# Designing a minibinder for an FMN-binding protein from Aquificota

A protein surface that mixes charge, polarity and grease asks several things of a binder at once. Here the binder had to face lysines, which call for negative partners, a polar loop, whose side chains and backbone call for hydrogen bonds, and a small proline-phenylalanine patch, which calls for nonpolar or aromatic contact. Satisfying one region could easily disturb another.

The target was a pyridoxamine 5'-phosphate oxidase-related FMN-binding protein from Aquificota, possibly one domain of it. The binder was a minibinder of 64 residues.

Target sequence: MLNKNLMKLLNDLTPAVFATVDGDKPYLAFVSWLIAKDQNTLRVALSKNSKSVENVKNNPNVAISVFGPEIAATIYGKAEIIKNSIEDIPFGVSVLEVKVENVVDNLFPGATVKGTIPFEHTGNVQKALELDDKVLKALRS

Starting binder sequence: HIEIKYIVQVAYFDGKSEEVELNEEEYKKKLKELKADPNADKVNVVAFDVKTGDQLQEQLIFLR

Predicted starting complex, target first:
Amino acid sequence: MLNKNLMKLLNDLTPAVFATVDGDKPYLAFVSWLIAKDQNTLRVALSKNSKSVENVKNNPNVAISVFGPEIAATIYGKAEIIKNSIEDIPFGVSVLEVKVENVVDNLFPGATVKGTIPFEHTGNVQKALELDDKVLKALRS
Amino acid sequence: HIEIKYIVQVAYFDGKSEEVELNEEEYKKKLKELKADPNADKVNVVAFDVKTGDQLQEQLIFLR
């Protein structure tokens, strides 16, 4: 179950590392479209044809590594595809729902984390933020 | 050494479009050219592992 600090962090789009299983091997991908829907549920959006989505179809076990101010955590769970493609987006983007099974605090006493993974849009930032908003609405629906 | 191919799909403000398959060196050059081209509106880039066929990344970039 996600604690209060993780719920606050994941209330909005959060960059993270999404881990899936490729046979007997881990596969990691950077994702920027991640929220917590509730204390037991994450939602992530990524390209519908991505290797991560393919891996989930074969093995639902996933992990999400997330960072924030004084937060380093690994969230383990099972993923399923709840929407194959978000409407009104120029390429195929799937929505995955992750049922949280375990949350591990990765922070240790001798150090801390200062913020999220640094992430910013380049080019036309307004158009990029409009796309983010469309994806966020789909994740929250 | 992982060999990656890129499918680069460009939309221009004048209504033209372009899709090309590029190796990594060609992709870096193309992206630099598109970022400098005032008629280039947006580009969708899909990266594939040549050996496995896996889609490693897809990114829509709004250039203008």
């Amino acid at each position: 179950m996600l604690n209060k600090n993780l719920m606050k962090l994941l209330n909005d789009l959060t960059p993270a590392v999404f881990a899936t299983v490729d046979g007997d091997k881990p596969y990691l991908a950077f994702v920027s479209w991640l929220i917590a829907k509730d204390q037991n549920t994450l939602r992530v959006a990524l390209s519908k044809n991505s290797k991560s989505v393919e891996n989930v179809k074969n093995n639902p076990n996933v992990a999400i590594s997330v960072f924030g101010p004084e937060i380093a955590a690994t969230i383990y769970g099972k993923a399923e595809i709840i929407k194959n493609s978000i409407e009104d987006i120029p390429f195929g983007v799937s929505v995955l729902e992750v049922k949280v099974e375990n949350v591990v605090d990765n922070l240790f006493p001798g150090a801390t984390v200062k913020g999220t993974i640094p992430f910013e849009h380049t080019g036309n930032v307004q158009k990029a933020l409009e796309l983010d908003d469309k994806v966020l609405k789909a994740l929250r629906s | 050494h992982i060999e990656i191919k890129y499918i680069v799909q460009v939309a221009y403000f004048d209504g033209k479009s372009e899709e090309v398959e590029l190796n990594e060196e060609e992709y870096k050059k193309k992206l630099k050219e598109l970022k400098a081209d005032p008629n280039a509106d947006k580009v969708n880039v899909v990266a594939f592992d040549v050996k496995t066929g896996d889609q490693l990344q897809e990114q829509l970039i709004f250039l203008r």

All structures were computer models, and every effect was inferred by comparing how the model scored each interface, never measured at the bench.

In the starting model, binder D41 formed a salt bridge with target K127, and binder D54 formed one with target K51. Binder Q55 and E58 both hydrogen-bonded to target S47. Binder L60 covered target P90 and F91, while binder F62 lay against target K127, A128 and L131. This design was the first parent.

## 1. K28→H/F48→Y

K28 sat on the binder's helix and F48 on its third strand. Neither had a steady contact with the target. The first mutation replaced a lysine with a smaller aromatic ring, and the second added a hydroxyl to an existing one.

The mutant was expected to be a far weaker binder, so the parent was kept. The model did not settle on a reliable arrangement for the complex, and the parent's contacts do not explain why.

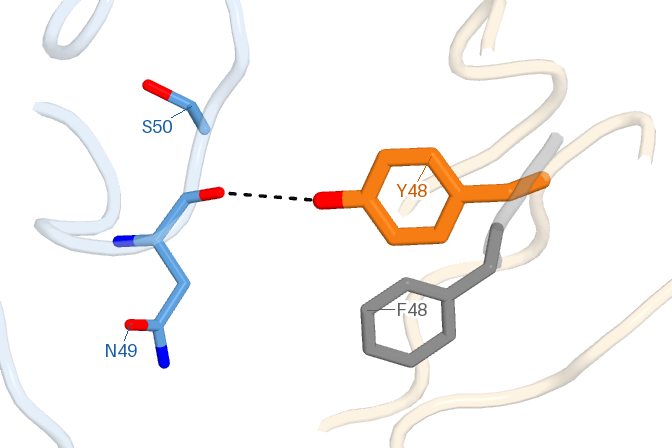
Close-up of F48→Y near target N49 and S50, with the old side chain in gray, the new one in orange and the target's residues in blue. Dashes in these pictures mark polar contacts in a single prediction; a bond that most other predictions lack is treated as absent in the text.

## 2. F62→Q/L63→Q

F62, on the binder's last strand, packed against target K127, A128 and L131, and its backbone paired with that of N124. Its neighbor L63 only grazed target G123 and N124. Both mutations put a polar amide where a hydrophobic side chain had been.

The mutant underperformed badly in silico, and the parent stayed. No dependable pose emerged. A likely contributor was the loss of nonpolar surface at position 62, where A128 and L131 offer greasy partners, although the two mutations were not separated.

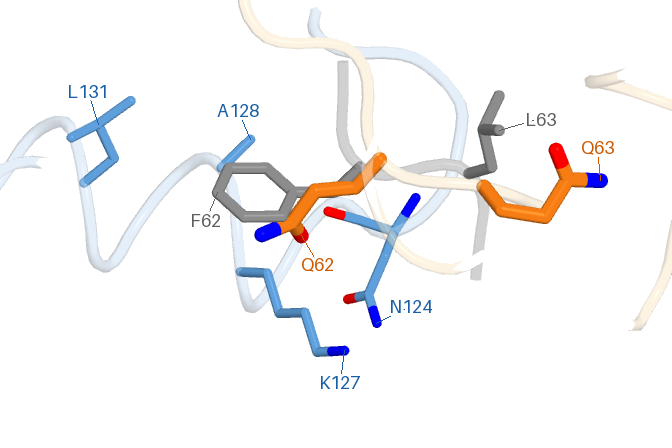
Close-up of F62→Q and L63→Q, laid onto the earlier design's pose, with target N124, K127, A128 and L131.

## 3. S17→T/F48→Y

S17, on the binder's second strand, had no steady target contact, and neither did F48. S17→T added a methyl group while keeping the hydroxyl. F48→Y was the same mutation as in the first mutant, now with a different companion.

The calculation strongly disfavored the pair, leaving the parent in place. Again the model gave no trustworthy pose. Since neither original side chain held the target, the contacts offer no explanation.

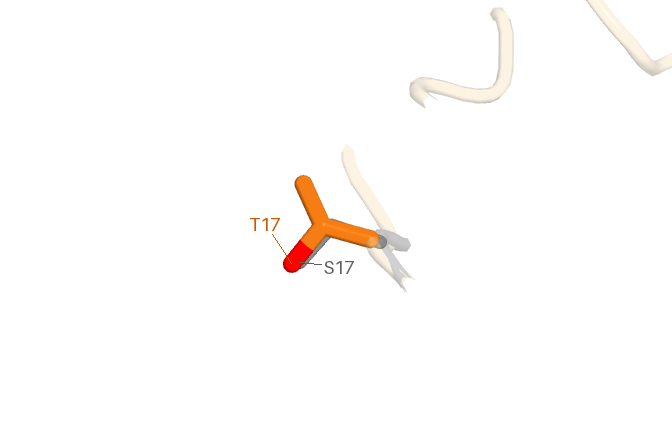
Close-up of S17→T, laid onto the earlier design's pose, where no target residue is close enough to be drawn.

## 4. S17→T/Q57→S

S17→T returned, this time beside Q57→S on the last strand. Q57 had no steady contact with the target, and serine shortened it while keeping it polar.

By the score, this mutant was far inferior to the parent, which was retained. The complex could not be placed with confidence. Both changes were modest and lay away from the target, so the cause is unclear.

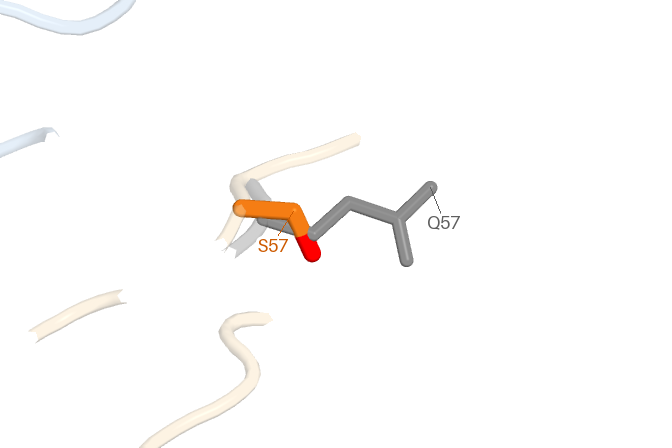
Close-up of Q57→S, laid onto the earlier design's pose, where no target residue is close enough to be drawn.

## 5. S17→T/N44→H

N44, on the binder's third strand, made only slight contact with target F91. Histidine offered that phenylalanine an aromatic ring in place of an amide. S17→T, at a position without steady contact, came along with it.

The predicted effect was strongly negative, and the parent was not replaced. The new histidine had no reliable pose from which to read its contacts, so the result says little about how H44 and F91 might suit each other.

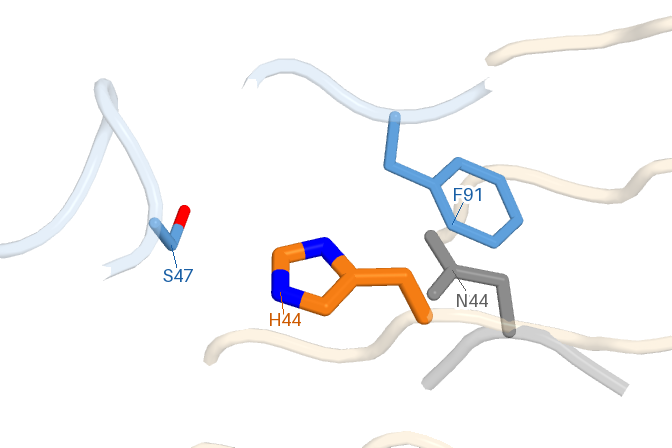
Close-up of N44→H with target S47 and F91.

## 6. Q9→E/N44→H/F48→Y

Q9, on the first strand, had no steady target contact in this parent. Q9→E gave it a negative charge. N44→H again placed a ring near target F91, and F48→Y again added a hydroxyl at a position without steady contact.

This triple mutant was predicted to bind much more weakly than the parent, which carried on unchanged. The model proposed no convincing arrangement, and nothing in the parent's contacts singles out one of the three mutations.

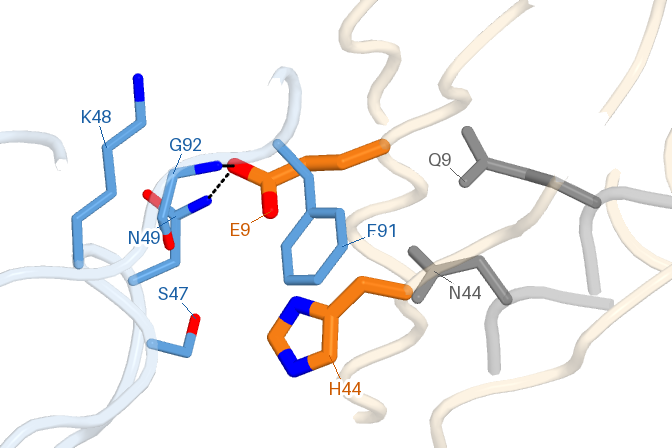
Close-up of N44→H and Q9→E with target S47, K48, N49, F91 and G92.

## 7. N44→H/F48→Y

This mutant kept two of the previous three mutations and left Q9 as glutamine. N44 lightly touched target F91, and F48 had no steady contact.

It too was heavily disfavored by the calculation, so the parent remained. The pose was again unreliable. Leaving out Q9→E did not rescue the combination, which suggests that the glutamate was not the sole source of the previous mutant's trouble.

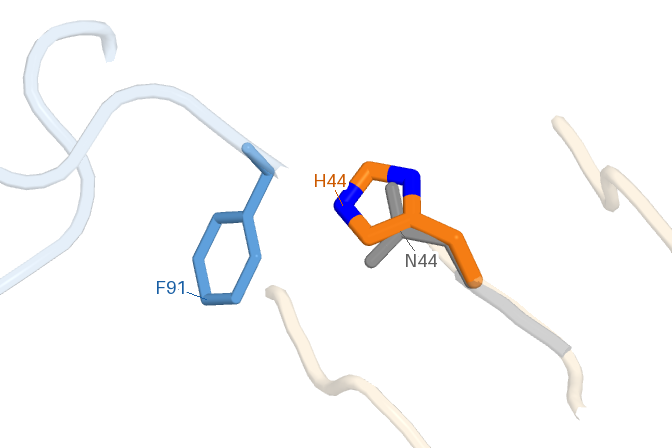
Close-up of N44→H, laid onto the earlier design's pose, with target F91.

## 8. L56→V/E58→W

Both positions lay on the last strand. L56 just brushed target Y27, while E58 hydrogen-bonded to target S47 and also packed against S47 and F91. The mutations trimmed the leucine and exchanged the glutamate for a large aromatic side chain.

The mutant performed far worse in silico than the parent, which was kept. No confident placement was found. Tryptophan could in principle have stacked on F91, but its bulk may not have fitted where E58 had been. L56→V was present as well, so this remains an inference.

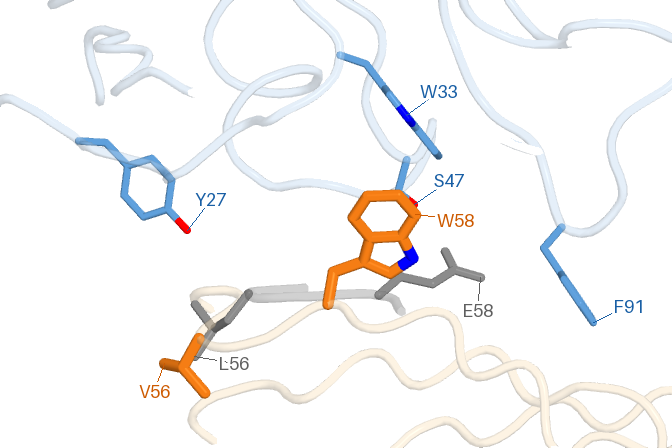
Close-up of E58→W and L56→V with target Y27, W33, S47 and F91.

## 9. F13→L/E58→V/R64→Y

F13, in a loop, had no steady target contact. E58 held target S47 and packed against S47 and F91, and the backbone of R64 hydrogen-bonded to target N124. The mutations brought in a leucine, a small nonpolar side chain and a tyrosine, respectively.

The triple mutant was judged much inferior by the score, and the parent stayed. Its interface was not modelled with confidence. One plausible factor was that valine's side chain cannot form a hydrogen bond, so V58 could not replace E58's link to S47.

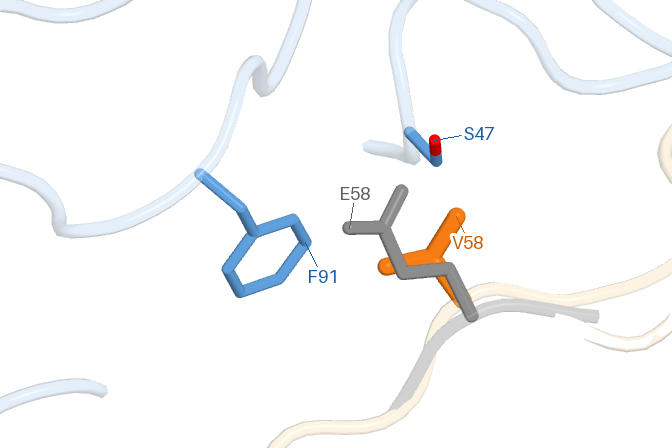
Close-up of E58→V, laid onto the earlier design's pose, with target S47 and F91.

## 10. D41→N/Q55→M/E58→K

All three binder residues were engaged. D41 formed the salt bridge with target K127. Q55 hydrogen-bonded to target S47, packed on N49 and S50, and paired through its backbone with K51. E58 contacted S47 and F91. The mutations neutralized one acid, made the glutamine nonpolar and turned the other acid into a base.

A far weaker binder was expected, and the parent was retained. The model found no reliable pose. The mutant removed negative charge from a binder facing several lysines, which probably hurt, though the shares of the three mutations are unknown.

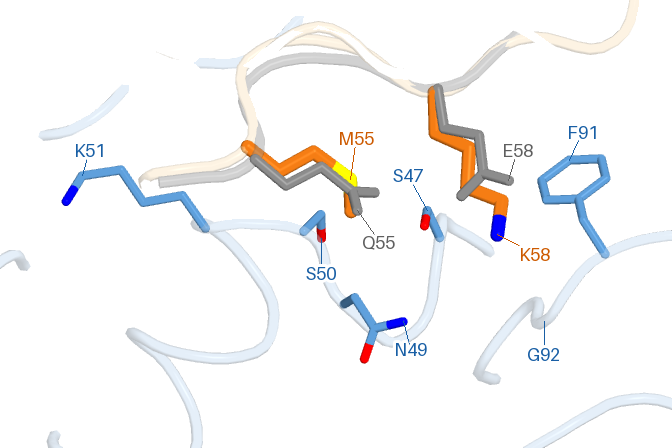
Close-up of Q55→M and E58→K, laid onto the earlier design's pose, with target S47, N49, S50, K51, F91 and G92.

## 11. E58→Q/L60→H

E58 touched target S47 and F91, and L60 packed on target P90 and F91. Glutamine kept much of glutamate's shape without its charge. Histidine replaced a greasy side chain with a more polar ring.

The predicted effect was strongly negative, so the parent went forward unaltered. The pose was not dependable. Losing leucine's nonpolar surface beside P90 and F91 may have contributed, but E58→Q changed at the same time.

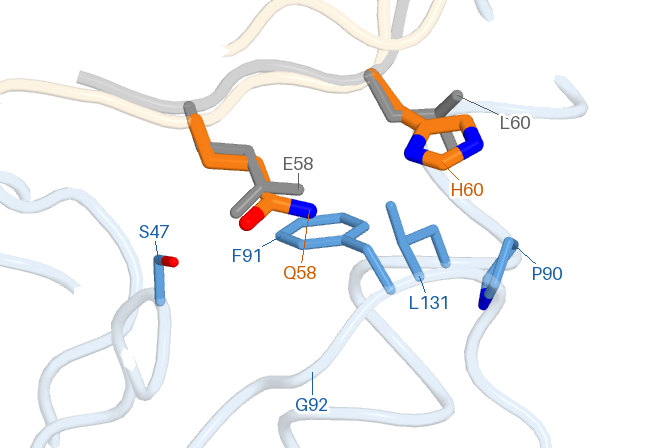
Close-up of E58→Q and L60→H, laid onto the earlier design's pose, with target S47, P90, F91, G92 and L131.

## 12. K42→L/N44→H

K42, on the third strand, had no steady target contact, and N44 only skimmed target F91. The first mutation exchanged a charged side chain for a nonpolar one. The second was the histidine seen before, now with a new partner.

This mutant outperformed the parent in silico by a plain margin and became the new parent, carrying both mutations forward. The binder shifted on the target. L42 packed on P90 and H44 on F91, while Q9 reached F91 and the backbone of G92, and A11 met P90. The shift had a price: D54 lost its salt bridge with K51, and Q55 its hydrogen bond to S47. Better nonpolar and aromatic cover of the P90-F91 patch probably outweighed those losses, though the pair was not split.

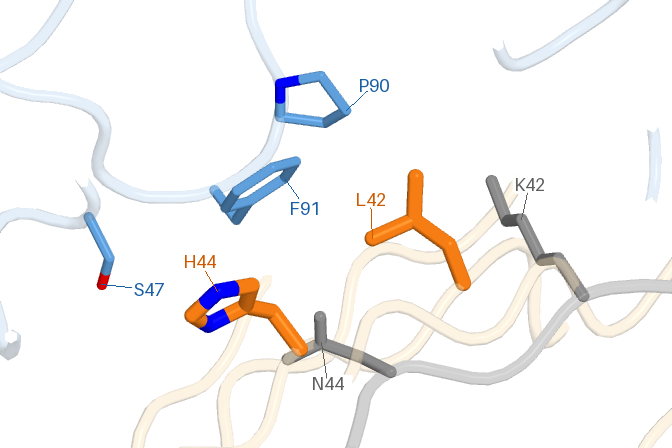
Close-up of N44→H and K42→L with target S47, P90 and F91.

## 13. A11→N/V46→H/L60→V

In the new parent, A11 packed on target P90, V46 on target N49 and L60 on target F91. The mutations made the first two side chains larger and more polar and shortened the third.

The calculation strongly disfavored the mutant, and the parent was kept. Confidence in the pose was lost. A polar asparagine against P90 was probably a poorer match than alanine, but the other two mutations may have mattered as much.

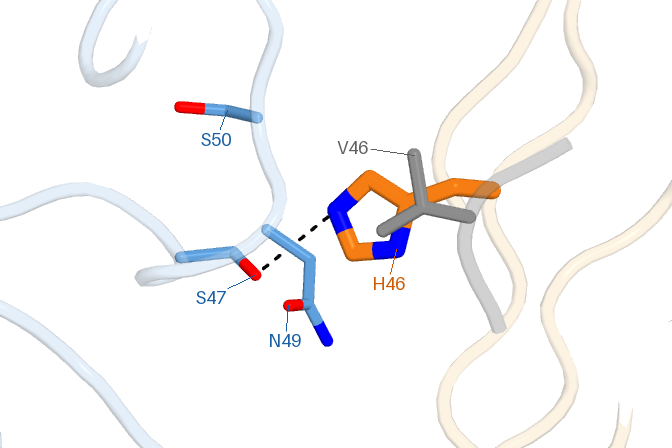
Close-up of V46→H with target S47, N49 and S50.

## 14. I7→Q/Q9→W

On the first strand, I7 grazed target N49, while Q9 packed on target F91 and hydrogen-bonded to the backbone of G92. The mutations gave position 7 a polar amide and position 9 a large aromatic ring.

The mutant was far inferior by the score, and the parent remained. This time the contacts could be read. Q7 hydrogen-bonded to N49, and W9 packed on P90, F91 and G92 and hydrogen-bonded to the backbone of P90. Binder F48, however, lost its packing on K51. That single loss hardly accounts for so large a drop, so the contacts leave the result mostly unexplained.

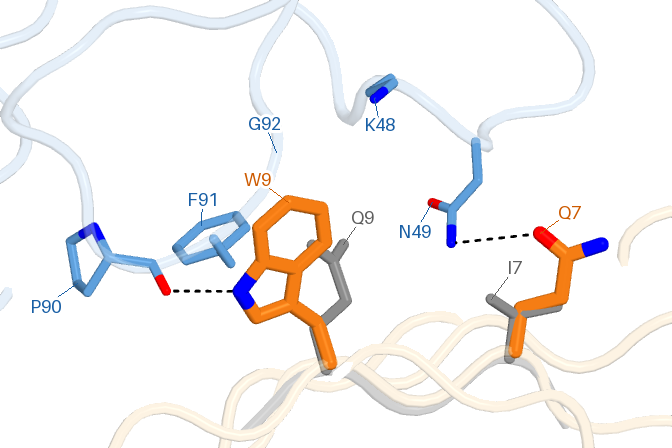
Close-up of Q9→W and I7→Q with target K48, N49, P90, F91 and G92.

## 15. Q9→E/L31→M/F48→Y

Q9 touched target F91 and the backbone of G92, and F48 now packed on target K51. L31, on the helix, had no steady target contact. The mutations added a negative charge at 9, swapped one nonpolar side chain for another at 31 and added a hydroxyl at 48.

The mutant was expected to be a far stronger binder than the parent. It took over as the new parent, with all three mutations carried forward. E9 kept its earlier contacts and gained a hydrogen bond to N49. Y48 still packed on K51 and now hydrogen-bonded to the backbone of N49 and K51. I7 packed on N49, and E19 hydrogen-bonded to it. The likely benefit was added polar contact without loss of the existing packing. M31 still touched nothing steadily, and no mutation was tested alone.

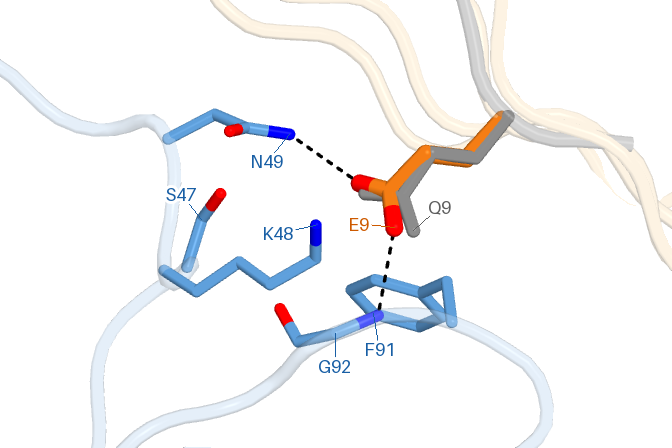
Close-up of Q9→E with target S47, K48, N49, F91 and G92.

## 16. E19→D/L60→W/R64→W

E19, on the second strand, formed a salt bridge with target K48 and a hydrogen bond to N49. L60 packed on target F91, and R64 lightly touched target N124 and K127. The mutations shortened the acid and introduced two tryptophans.

This mutant underperformed the parent by a wide margin in silico, and the parent was retained. No reliable pose was obtained. Aspartate keeps the charge but has a shorter reach, which may have weakened the contact with K48. The two bulky tryptophans are equally open to suspicion.

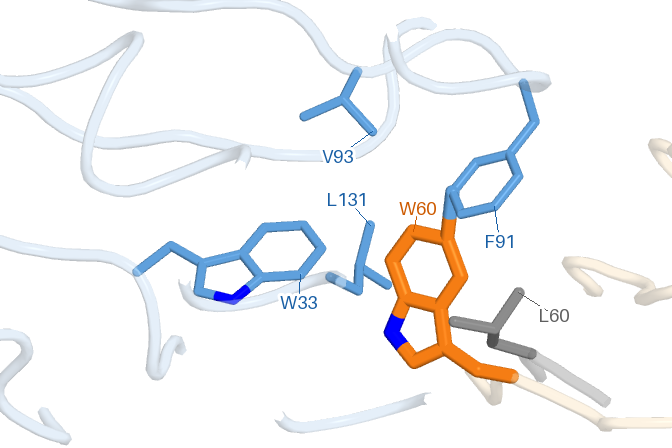
Close-up of L60→W with target W33, F91, V93 and L131.

## 17. F13→L/S17→T

F13 barely met target K127, and S17 had no steady target contact. Leucine removed an aromatic ring, and threonine added a methyl group.

The predicted effect was essentially neutral, so the parent was kept. L13 lost the faint touch on K127, T17 lightly brushed P90, and L42 also packed on F91. Such small exchanges at the edge of the interface probably canceled out.

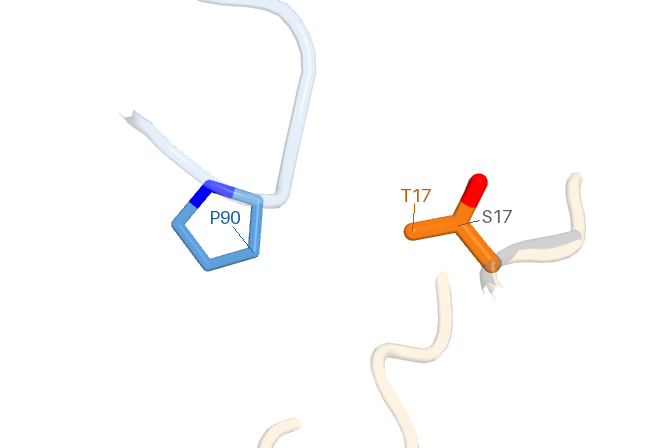
Close-up of S17→T with target P90.

## The final design

The best design overall was the Q9→E/L31→M/F48→Y mutant, which also carried K42→L and N44→H. It was predicted to bind far better than the starting design, with a confidently modelled interface.

Final binder sequence: HIEIKYIVEVAYFDGKSEEVELNEEEYKKKMKELKADPNADLVHVVAYDVKTGDQLQEQLIFLR

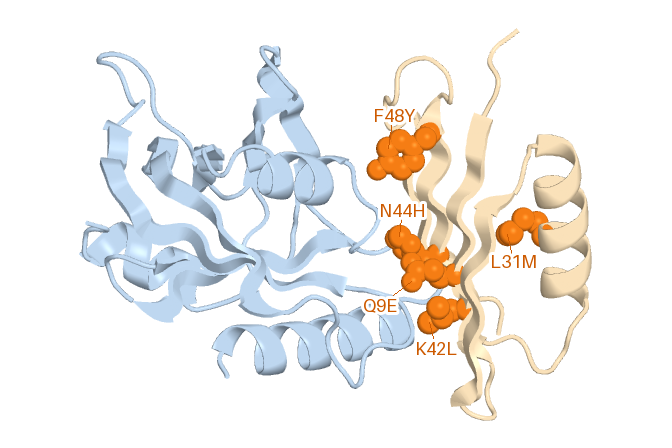
The whole final complex, with the target in pale blue, the binder in pale orange and the side chains that differ from the start as orange spheres.

## What this target wants from a binder

The predictions favored nonpolar and aromatic cover for target P90 and F91. In the final model, A11 and L42 met P90, while H44 and L60 met F91. Histidine, valine and tryptophan at position 60 all appeared in mutants that scored far worse, so leucine is the safer choice there, though none was tested alone. At position 62, phenylalanine packed on N124, K127 and A128, and the one polar replacement failed alongside L63→Q.

The lysines favored acids: E19 opposite K48 and D41 opposite K127. Around the polar loop, E9 reached N49 and the backbone of G92, Y48 reached the backbone of N49 and K51, and I7 and V46 packed on N49. Tryptophan at 9 made plenty of contacts yet scored poorly together with I7→Q, a reminder that more contact need not mean a better predicted interface.

Position 58 calls for caution: tryptophan, valine, lysine and glutamine all failed there, always with companions. One weakness remained, since binder D54 sat close to target D22, and like charges repel. A neutral side chain there would be a reasonable idea, but it was not tried.

Context mattered as well. N44→H and F48→Y failed together in the starting design, yet both belonged to the final one, where K42→L, Q9→E and L31→M accompanied them. S17→T appeared in failing mutants and later in a neutral one. The predictions therefore favor judging a mutation by the pose and partners around it, and not by a single result.